The target was a UPF0033 domain-containing protein from Alphaproteobacteria.

Target sequence: MGDAPENAVGEECGPEVLLDVMGQKCPIPVLRAKKRLERLEPGRLVRIFTTDPVSRIDIPHFCAEAGHELVETRDRGTWVEFLIRRGSEISQTD

Starting nanobody, numbered sequentially along the chain: EVQLLESGGGEVQPGGSLRLSCAASGFTISSYPTSWYRQAPGKQREWVSVITMSGYTLYAESVKGRFTISRDNAKNTLYLQMSSLRAEDTAVYYCAKDSYGAAYKSIIYWGQGTLVTVKP

This is the structural model for those sequences.
Amino acid sequence: MGDAPENAVGEECGPEVLLDVMGQKCPIPVLRAKKRLERLEPGRLVRIFTTDPVSRIDIPHFCAEAGHELVETRDRGTWVEFLIRRGSEISQTD
Amino acid sequence: EVQLLESGGGEVQPGGSLRLSCAASGFTISSYPTSWYRQAPGKQREWVSVITMSGYTLYAESVKGRFTISRDNAKNTLYLQMSSLRAEDTAVYYCAKDSYGAAYKSIIYWGQGTLVTVKP
């Protein structure tokens, strides 16, 4: 008999990963967010920095489709930051 | 520990130029967004410019075309080249490093500031 899985409590913990996609245009910000999140364990956080106006639509849509949580949107005017928590189940399609 | 030391401020005539420097220690300047802010007497501190980890630059509309942010990674130093200076640019200029992460959100490390005075 093993102990309870250790990772059941910690999926929301950990420092943010900073992902700088400023200056990049659709579809690059979403593709880079997808790739980075696929490499992280569930519950980990990524903060993406983007200047592409399309990201205001694409990032929330990507999070909903992929099962990630959009924790925070911080609008700085000339750029936007999205804080994304990696979901528990994601498709590894590339 | 994080330290930010600004220099290069002074008095200048309208239309003149100055170059501000910010020597950083305690962190690698290219690993975080680093910014210039300014605070005019009696006003709130306002954002001026940022250079990001990848080297992308952004400017407040009021300074766009006149100010240029840059950095020298070998010297771990942030710069602000100011040109076409106006009376409204008179302020104490600060460099800043934002902290990110659940435990560090909203913490900004500031320098002591350097005064820029644009005299008529």
């Amino acid at each position: 008999m093993g102990d309870a899985p250790e990772n059941a409590v910690g999926e929301e913990c950990g420092p943010e990963v900073l992902l700088d996609v400023m200056g990049q245009k659709c579809p690059i910000p979403v593709l880079r967010a997808k790739k980075r999140l696929e490499r992280l364990e569930p519950g980990r956080l990524v903060r993406i920095f983007t200047t592409d106006p399309v990201s205001r639509i694409d990032i929330p849509h990507f999070c909903a489709e992929a099962g990630h949580e959009l924790v925070e949107t911080r609008d700085r005017g000339t750029w936007v930051e999205f804080l994304i928590r990696r979901g528990s189940e994601i498709s590894q399609t590339d | 520990e994080v330290q930010l030391l600004e220099s290069g401020g002074g008095e200048v005539q309208p239309g003149g130029s100055l170059r501000l420097s910010c020597a950083a220690s305690g962190f690698t300047i290219s690993s975080y967004p680093t910014s210039w802010y300014r605070q005019a007497p009696g006003k709130q501190r306002e954002w001026v410019s940022v250079i990001t980890m990848s080297g992308y630059t952004l400017y407040a509309e009021s300074v766009k075309g006149r100010f240029t942010i840059s950095r020298d990674n070998a010297k771990n130093t942030l710069y602000l080249q100011m040109s076409s200076l106006r009376a409204e640019d008179t302020a104490v200029y600060y460099c800043a490093k934002d902290s990110y992460g659940a435990a560090y959100k909203s913490i900004i490390y500031w320098g002591q500031g350097t005064l820029v005075t644009v005299k008529p």

All structures and effects on binding described here were computed rather than measured.

The first step combined T52M and Y104I, and the predicted consequence for complex formation was a gain. In the binder's CDR2, Thr52 had hydrogen-bonded to target Asp20 and rested against Met22. Met52 gave up that bond but lay against target Asp20, Met22 and Phe49, plausibly filling this partly hydrophobic patch better. Position 104 made no steady contact in either form. Both changes were kept, their contributions unresolved.

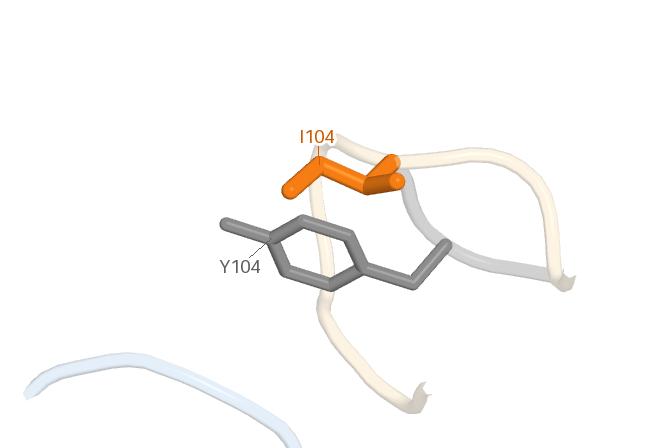
Y104I, with the old side chain gray and the new orange; target residues, blue in close-ups, are too distant to appear here. In every panel, a dashed line is a polar contact in that particular model; only those that persist from model to model count as bonds in the text.

With M52Y and A102Y, the binder was predicted to grip the target far worse than the best design so far. Tyr52 hydrogen-bonded to target Trp79 but left Asp20, and binder Val50 lost its contact with that tryptophan, suggesting that the ring forced a rearrangement. Tyr102 found no steady partner where alanine had grazed the target.

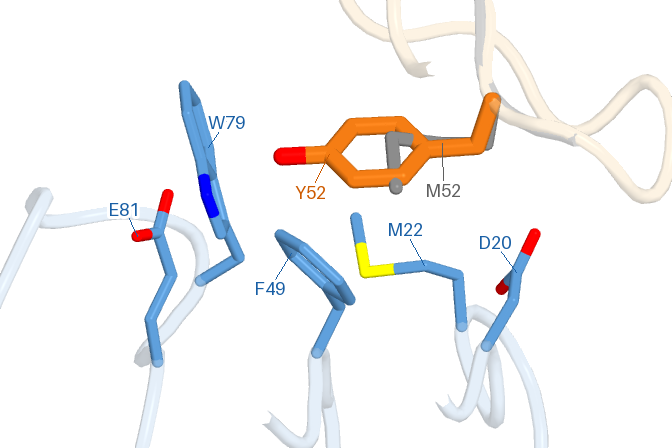
M52Y with target Asp20, Met22, Phe49 and Trp79.

Introduced together into CDR3, D98E and Y100H were a setback for predicted binding. Asp98 had formed salt bridges with target Arg74 and Arg76, whereas Glu98 retained only the latter. Tyr100 had covered target Leu18, Arg47 and Phe49, but the smaller, more polar histidine merely brushed Glu16. Either loss could have mattered.

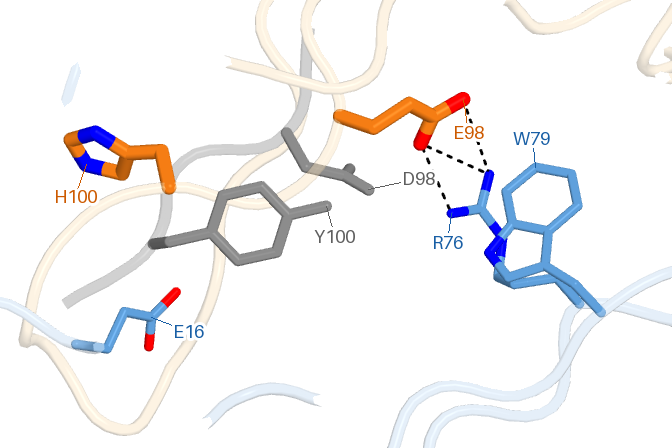
D98E and Y100H with target Glu16, Arg76 and Trp79.

The G101D variant appeared, in the model, to bind more strongly than the best design so far, and was carried forward. Glycine had scarcely reached target Glu16, and aspartate made no steady contact. The pose shifted, with binder Tyr100 leaving target Leu18 and Phe49, so the contacts did not explain the gain.

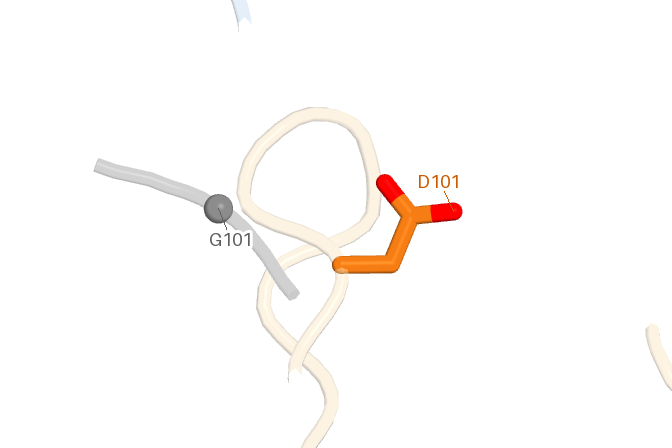
G101D, with no target residue near enough to draw.

For M52S with M53F, the computed consequence was a large loss of binding. Ser52 hydrogen-bonded to target Asp20 but no longer reached Phe49. Phe53 kept the methionine's target neighbors and added Leu19. Shortening residue 52 was a plausible cause, although the rigid ring at 53 may have contributed.

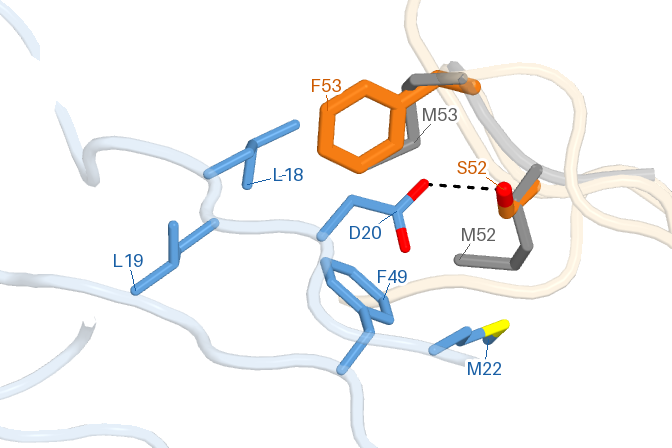
M52S and M53F with target Leu18, Leu19, Asp20, Met22 and Phe49.

With P33L and M52W, the modelled grip was far weaker. Binder Pro33, in CDR1, and Met52 had both leaned on target Phe49. The variant could not be placed reliably, so crowding by the larger side chains remained a conjecture.

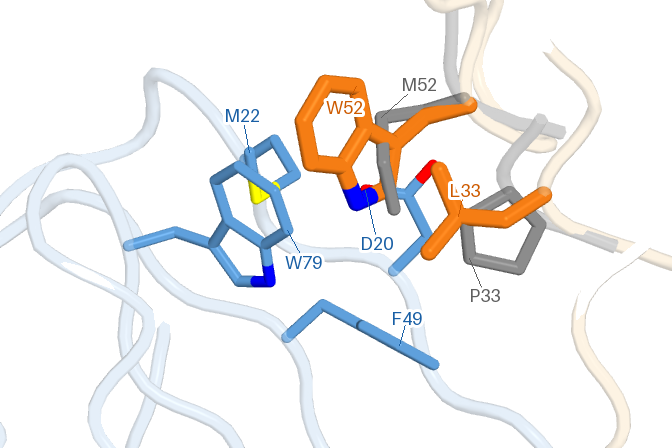
P33L and M52W with target Asp20, Met22, Phe49 and Trp79.

Introducing Y56S and I107W was a severe setback for predicted binding. Binder Tyr56 had lain across target Met22 and Gly23, while Ile107 had no steady partner. Serine would probably cover less of that surface, but no dependable pose emerged to show this.

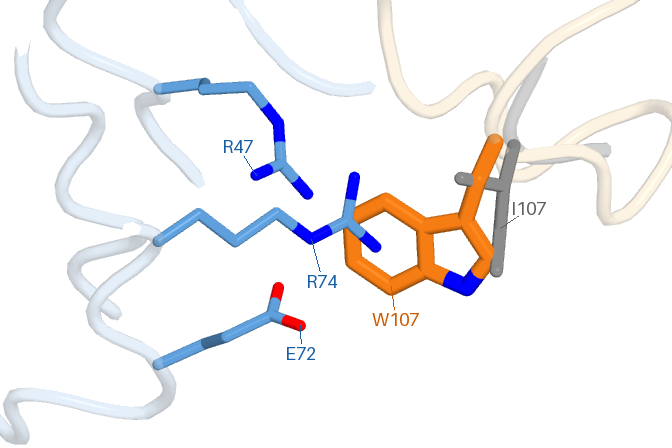
I107W, overlaid on the earlier pose, with target Arg47, Glu72 and Arg74.

The variant carrying D101S and I107Y was computed to bind more strongly than the best design so far. Unlike aspartate, Ser101 hydrogen-bonded to target Glu16 and Arg47; a neutral hydroxyl, able to donate and accept, may suit these opposite charges. Binder Ile104 also settled against target Glu16. Tyr107 made no steady contact, though an indirect contribution remained possible. Both changes were kept.

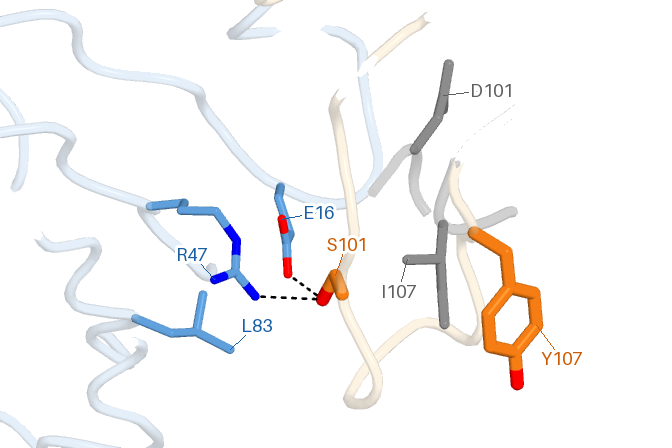
D101S and I107Y with target Glu16, Arg47 and Leu83.

The next step made I104N, and its predicted effect on complex formation was a loss. Asparagine did not maintain the isoleucine's contact with target Glu16, and binder Ser101 lost its hydrogen bonds as the pose moved. New backbone bonds from binder Tyr100 and Ala102 apparently did not compensate.

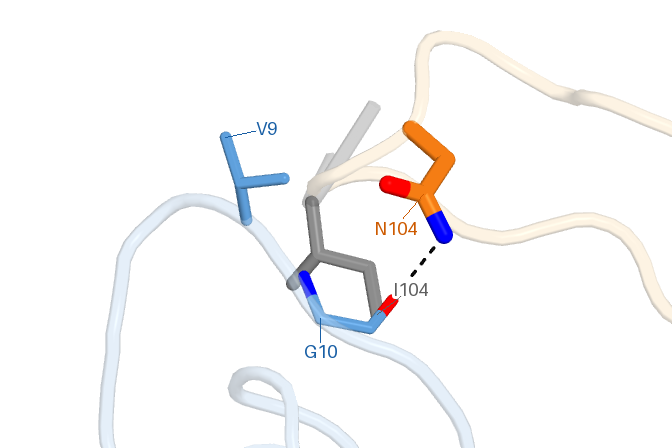
I104N with target Val9 and Gly10.

With M52L alone, the binder was expected to hold the target far less well. Leucine still met target Met22 and Phe49 but not Asp20, and the shifted pose broke the hydrogen bonds of binder Ser101. Hydrophobicity thus seemed insufficient at position 52; methionine's unbranched reach and flexibility probably mattered.

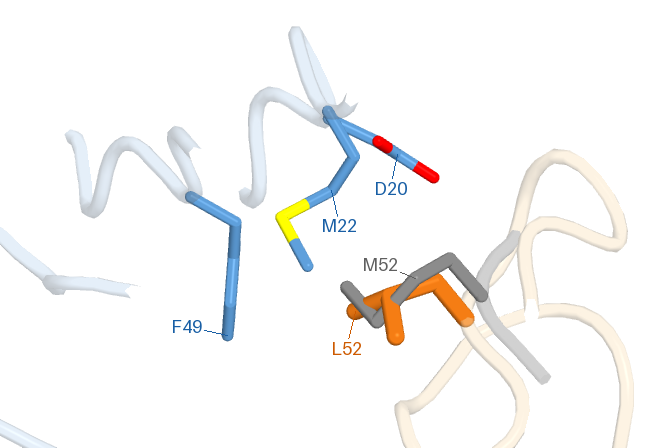
M52L with target Asp20, Met22 and Phe49.

Made together, M52T and M53L were a major setback for computed binding. Thr52 recovered its hydrogen bond to target Asp20 but lost Phe49. Met53 had touched target Leu18, Asp20 and Phe49, whereas Leu53 retained only Leu18. Both shorter, branched side chains appeared to fill the site less completely.

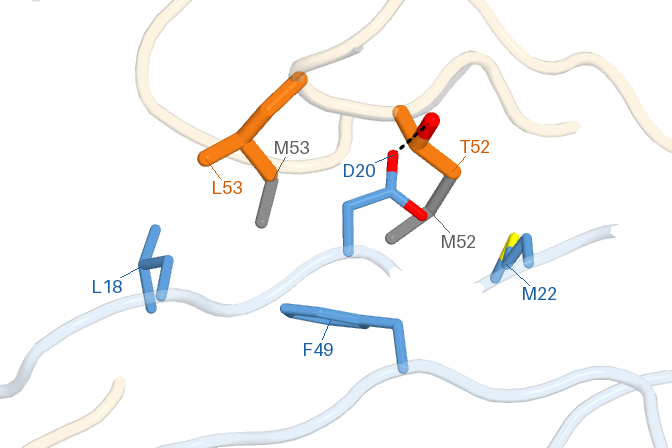
M52T and M53L with target Leu18, Asp20, Met22 and Phe49.

The M53R variant was predicted to bind far less strongly than the best design so far. It yielded no trustworthy pose. Although target Asp20 offered a possible salt bridge, the methionine had also lain against Leu18 and Phe49, a nonpolar surface likely to disfavor a charge.

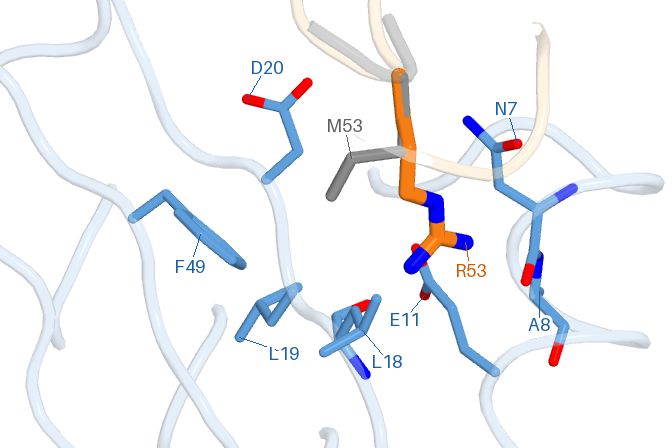
M53R, overlaid on the earlier pose, with target residues including Leu18, Asp20 and Phe49.

For S101R, the modelled result was a large loss in complex formation. Serine's hydrogen bonds to target Glu16 and Arg47 gave way to a glancing contact with Glu16, and binder Ile104 disengaged. Arginine may have been too long, or repelled by target Arg47.

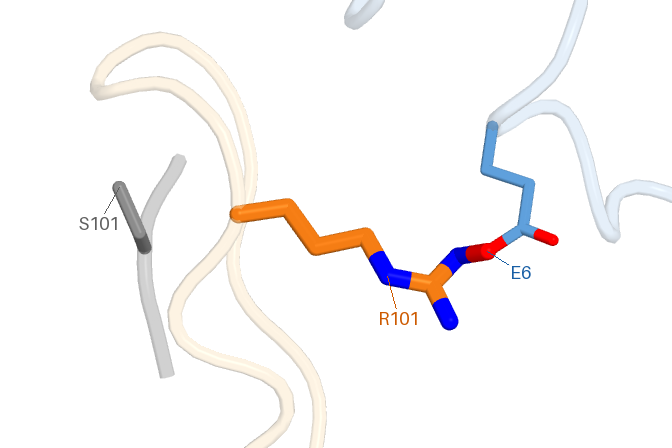
S101R with target Glu6.

With Y100F, the predicted grip was much poorer. The ring moved from target Arg74 to Arg47, binder Ser101 lost its hydrogen bonds, and binder Leu58 left target Thr78. The tyrosine hydroxyl may have helped orient CDR3, although no bond from it to the target was evident.

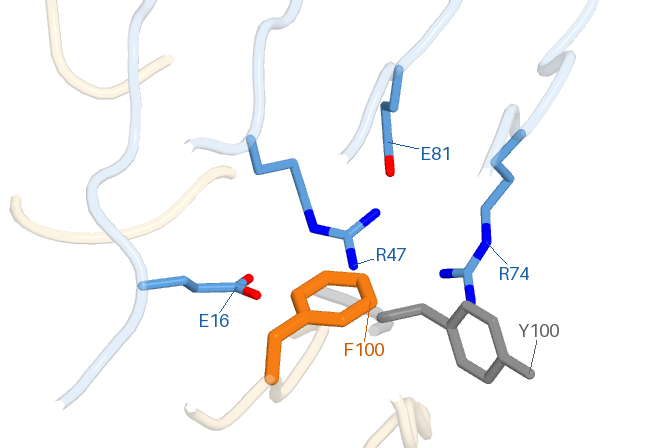
Y100F with target Glu16, Arg47, Arg74 and Glu81.

Introduced into CDR2, S54I and Y56R set predicted binding back sharply. Ser54 had hydrogen-bonded to target Asp20 through both backbone and side chain, and Tyr56 had covered target Met22 and Gly23. Losing either the hydroxyl or the ring could have been responsible, but the new pose was too uncertain to interpret.

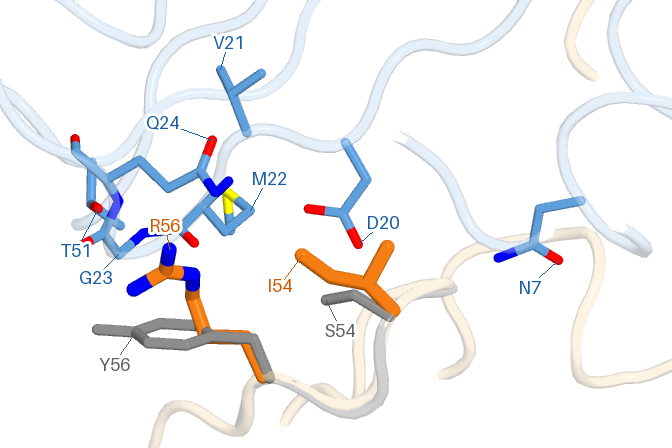
S54I and Y56R, overlaid on the earlier pose, with target residues including Asp20, Met22 and Gly23.

The variant with S54T and S101R seemed, by computation, to bind far more weakly than the best design so far. Thr54 preserved serine's bonds to target Asp20, while Arg101 again only skimmed target Glu16. S101R had caused a large loss alone, so the effect of threonine remained open.

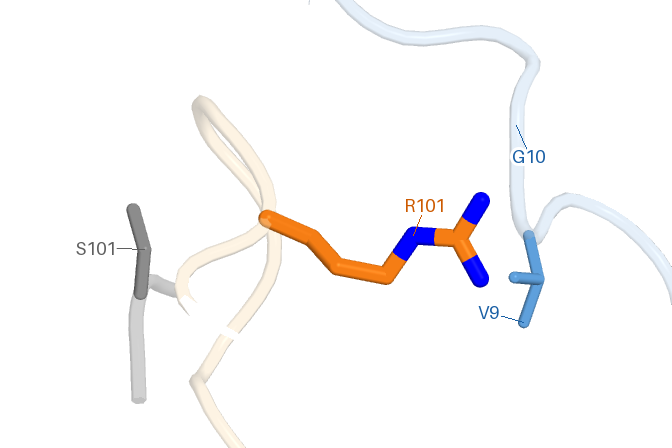
S101R with target Val9 and Gly10.

Pairing P33Y with Y56H brought a large predicted loss of binding. Tyrosine replaced the compact proline beside target Phe49, and histidine offered a smaller ring where binder Tyr56 had met target Met22 and Gly23. Without a reliable pose, neither change could be singled out.

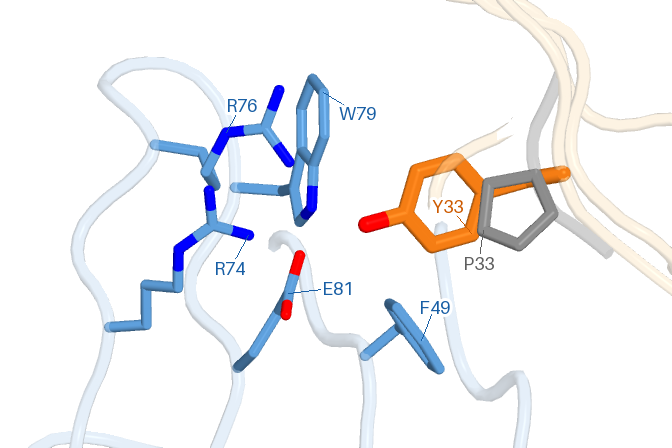
P33Y, overlaid on the earlier pose, with target Phe49, Arg74, Arg76, Trp79 and Glu81.

The best design of the series differed from the start by T52M, G101S, Y104I and I107Y. It was predicted to bind far better, through a confidently modelled interface.

Final sequence: EVQLLESGGGEVQPGGSLRLSCAASGFTISSYPTSWYRQAPGKQREWVSVIMMSGYTLYAESVKGRFTISRDNAKNTLYLQMSSLRAEDTAVYYCAKDSYSAAIKSYIYWGQGTLVTVKP

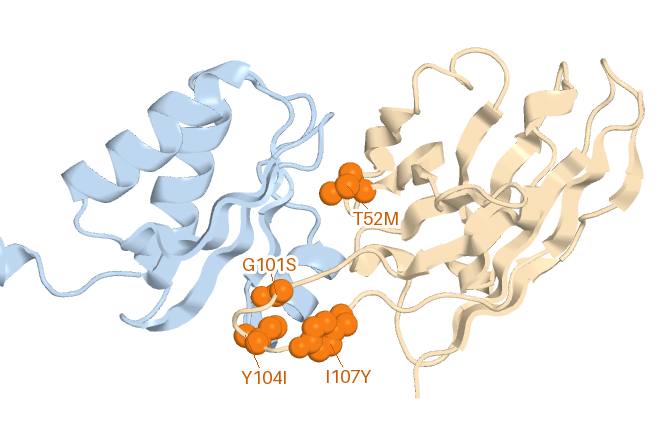
The final complex, with the target pale blue, the binder pale orange and side chains differing from the start as orange spheres.

Overall, the predictions favored flexible, unbranched methionines at binder positions 52 and 53, spanning target Leu18, Asp20, Met22 and Phe49. Around them, the preferred design had compact Pro33 against target Phe49, the Ser54 hydroxyl on target Asp20, and aromatic Tyr56 over target Met22 and Gly23, although none of these was changed alone. Binder Trp47, Val50 and Leu58, never varied, supplied nonpolar contact with target Trp79.

In CDR3, the predictions favored small, neutral Ser101 bridging target Glu16 and Arg47, with nonpolar Ile104 against the same glutamate. They also favored Tyr100, hydroxyl included, against target Arg74, accompanied by acidic Asp98 paired with target Arg76. They argued against shorter, branched or aromatic residues at 52, arginine at 53 or 101, phenylalanine at 100 and asparagine at 104.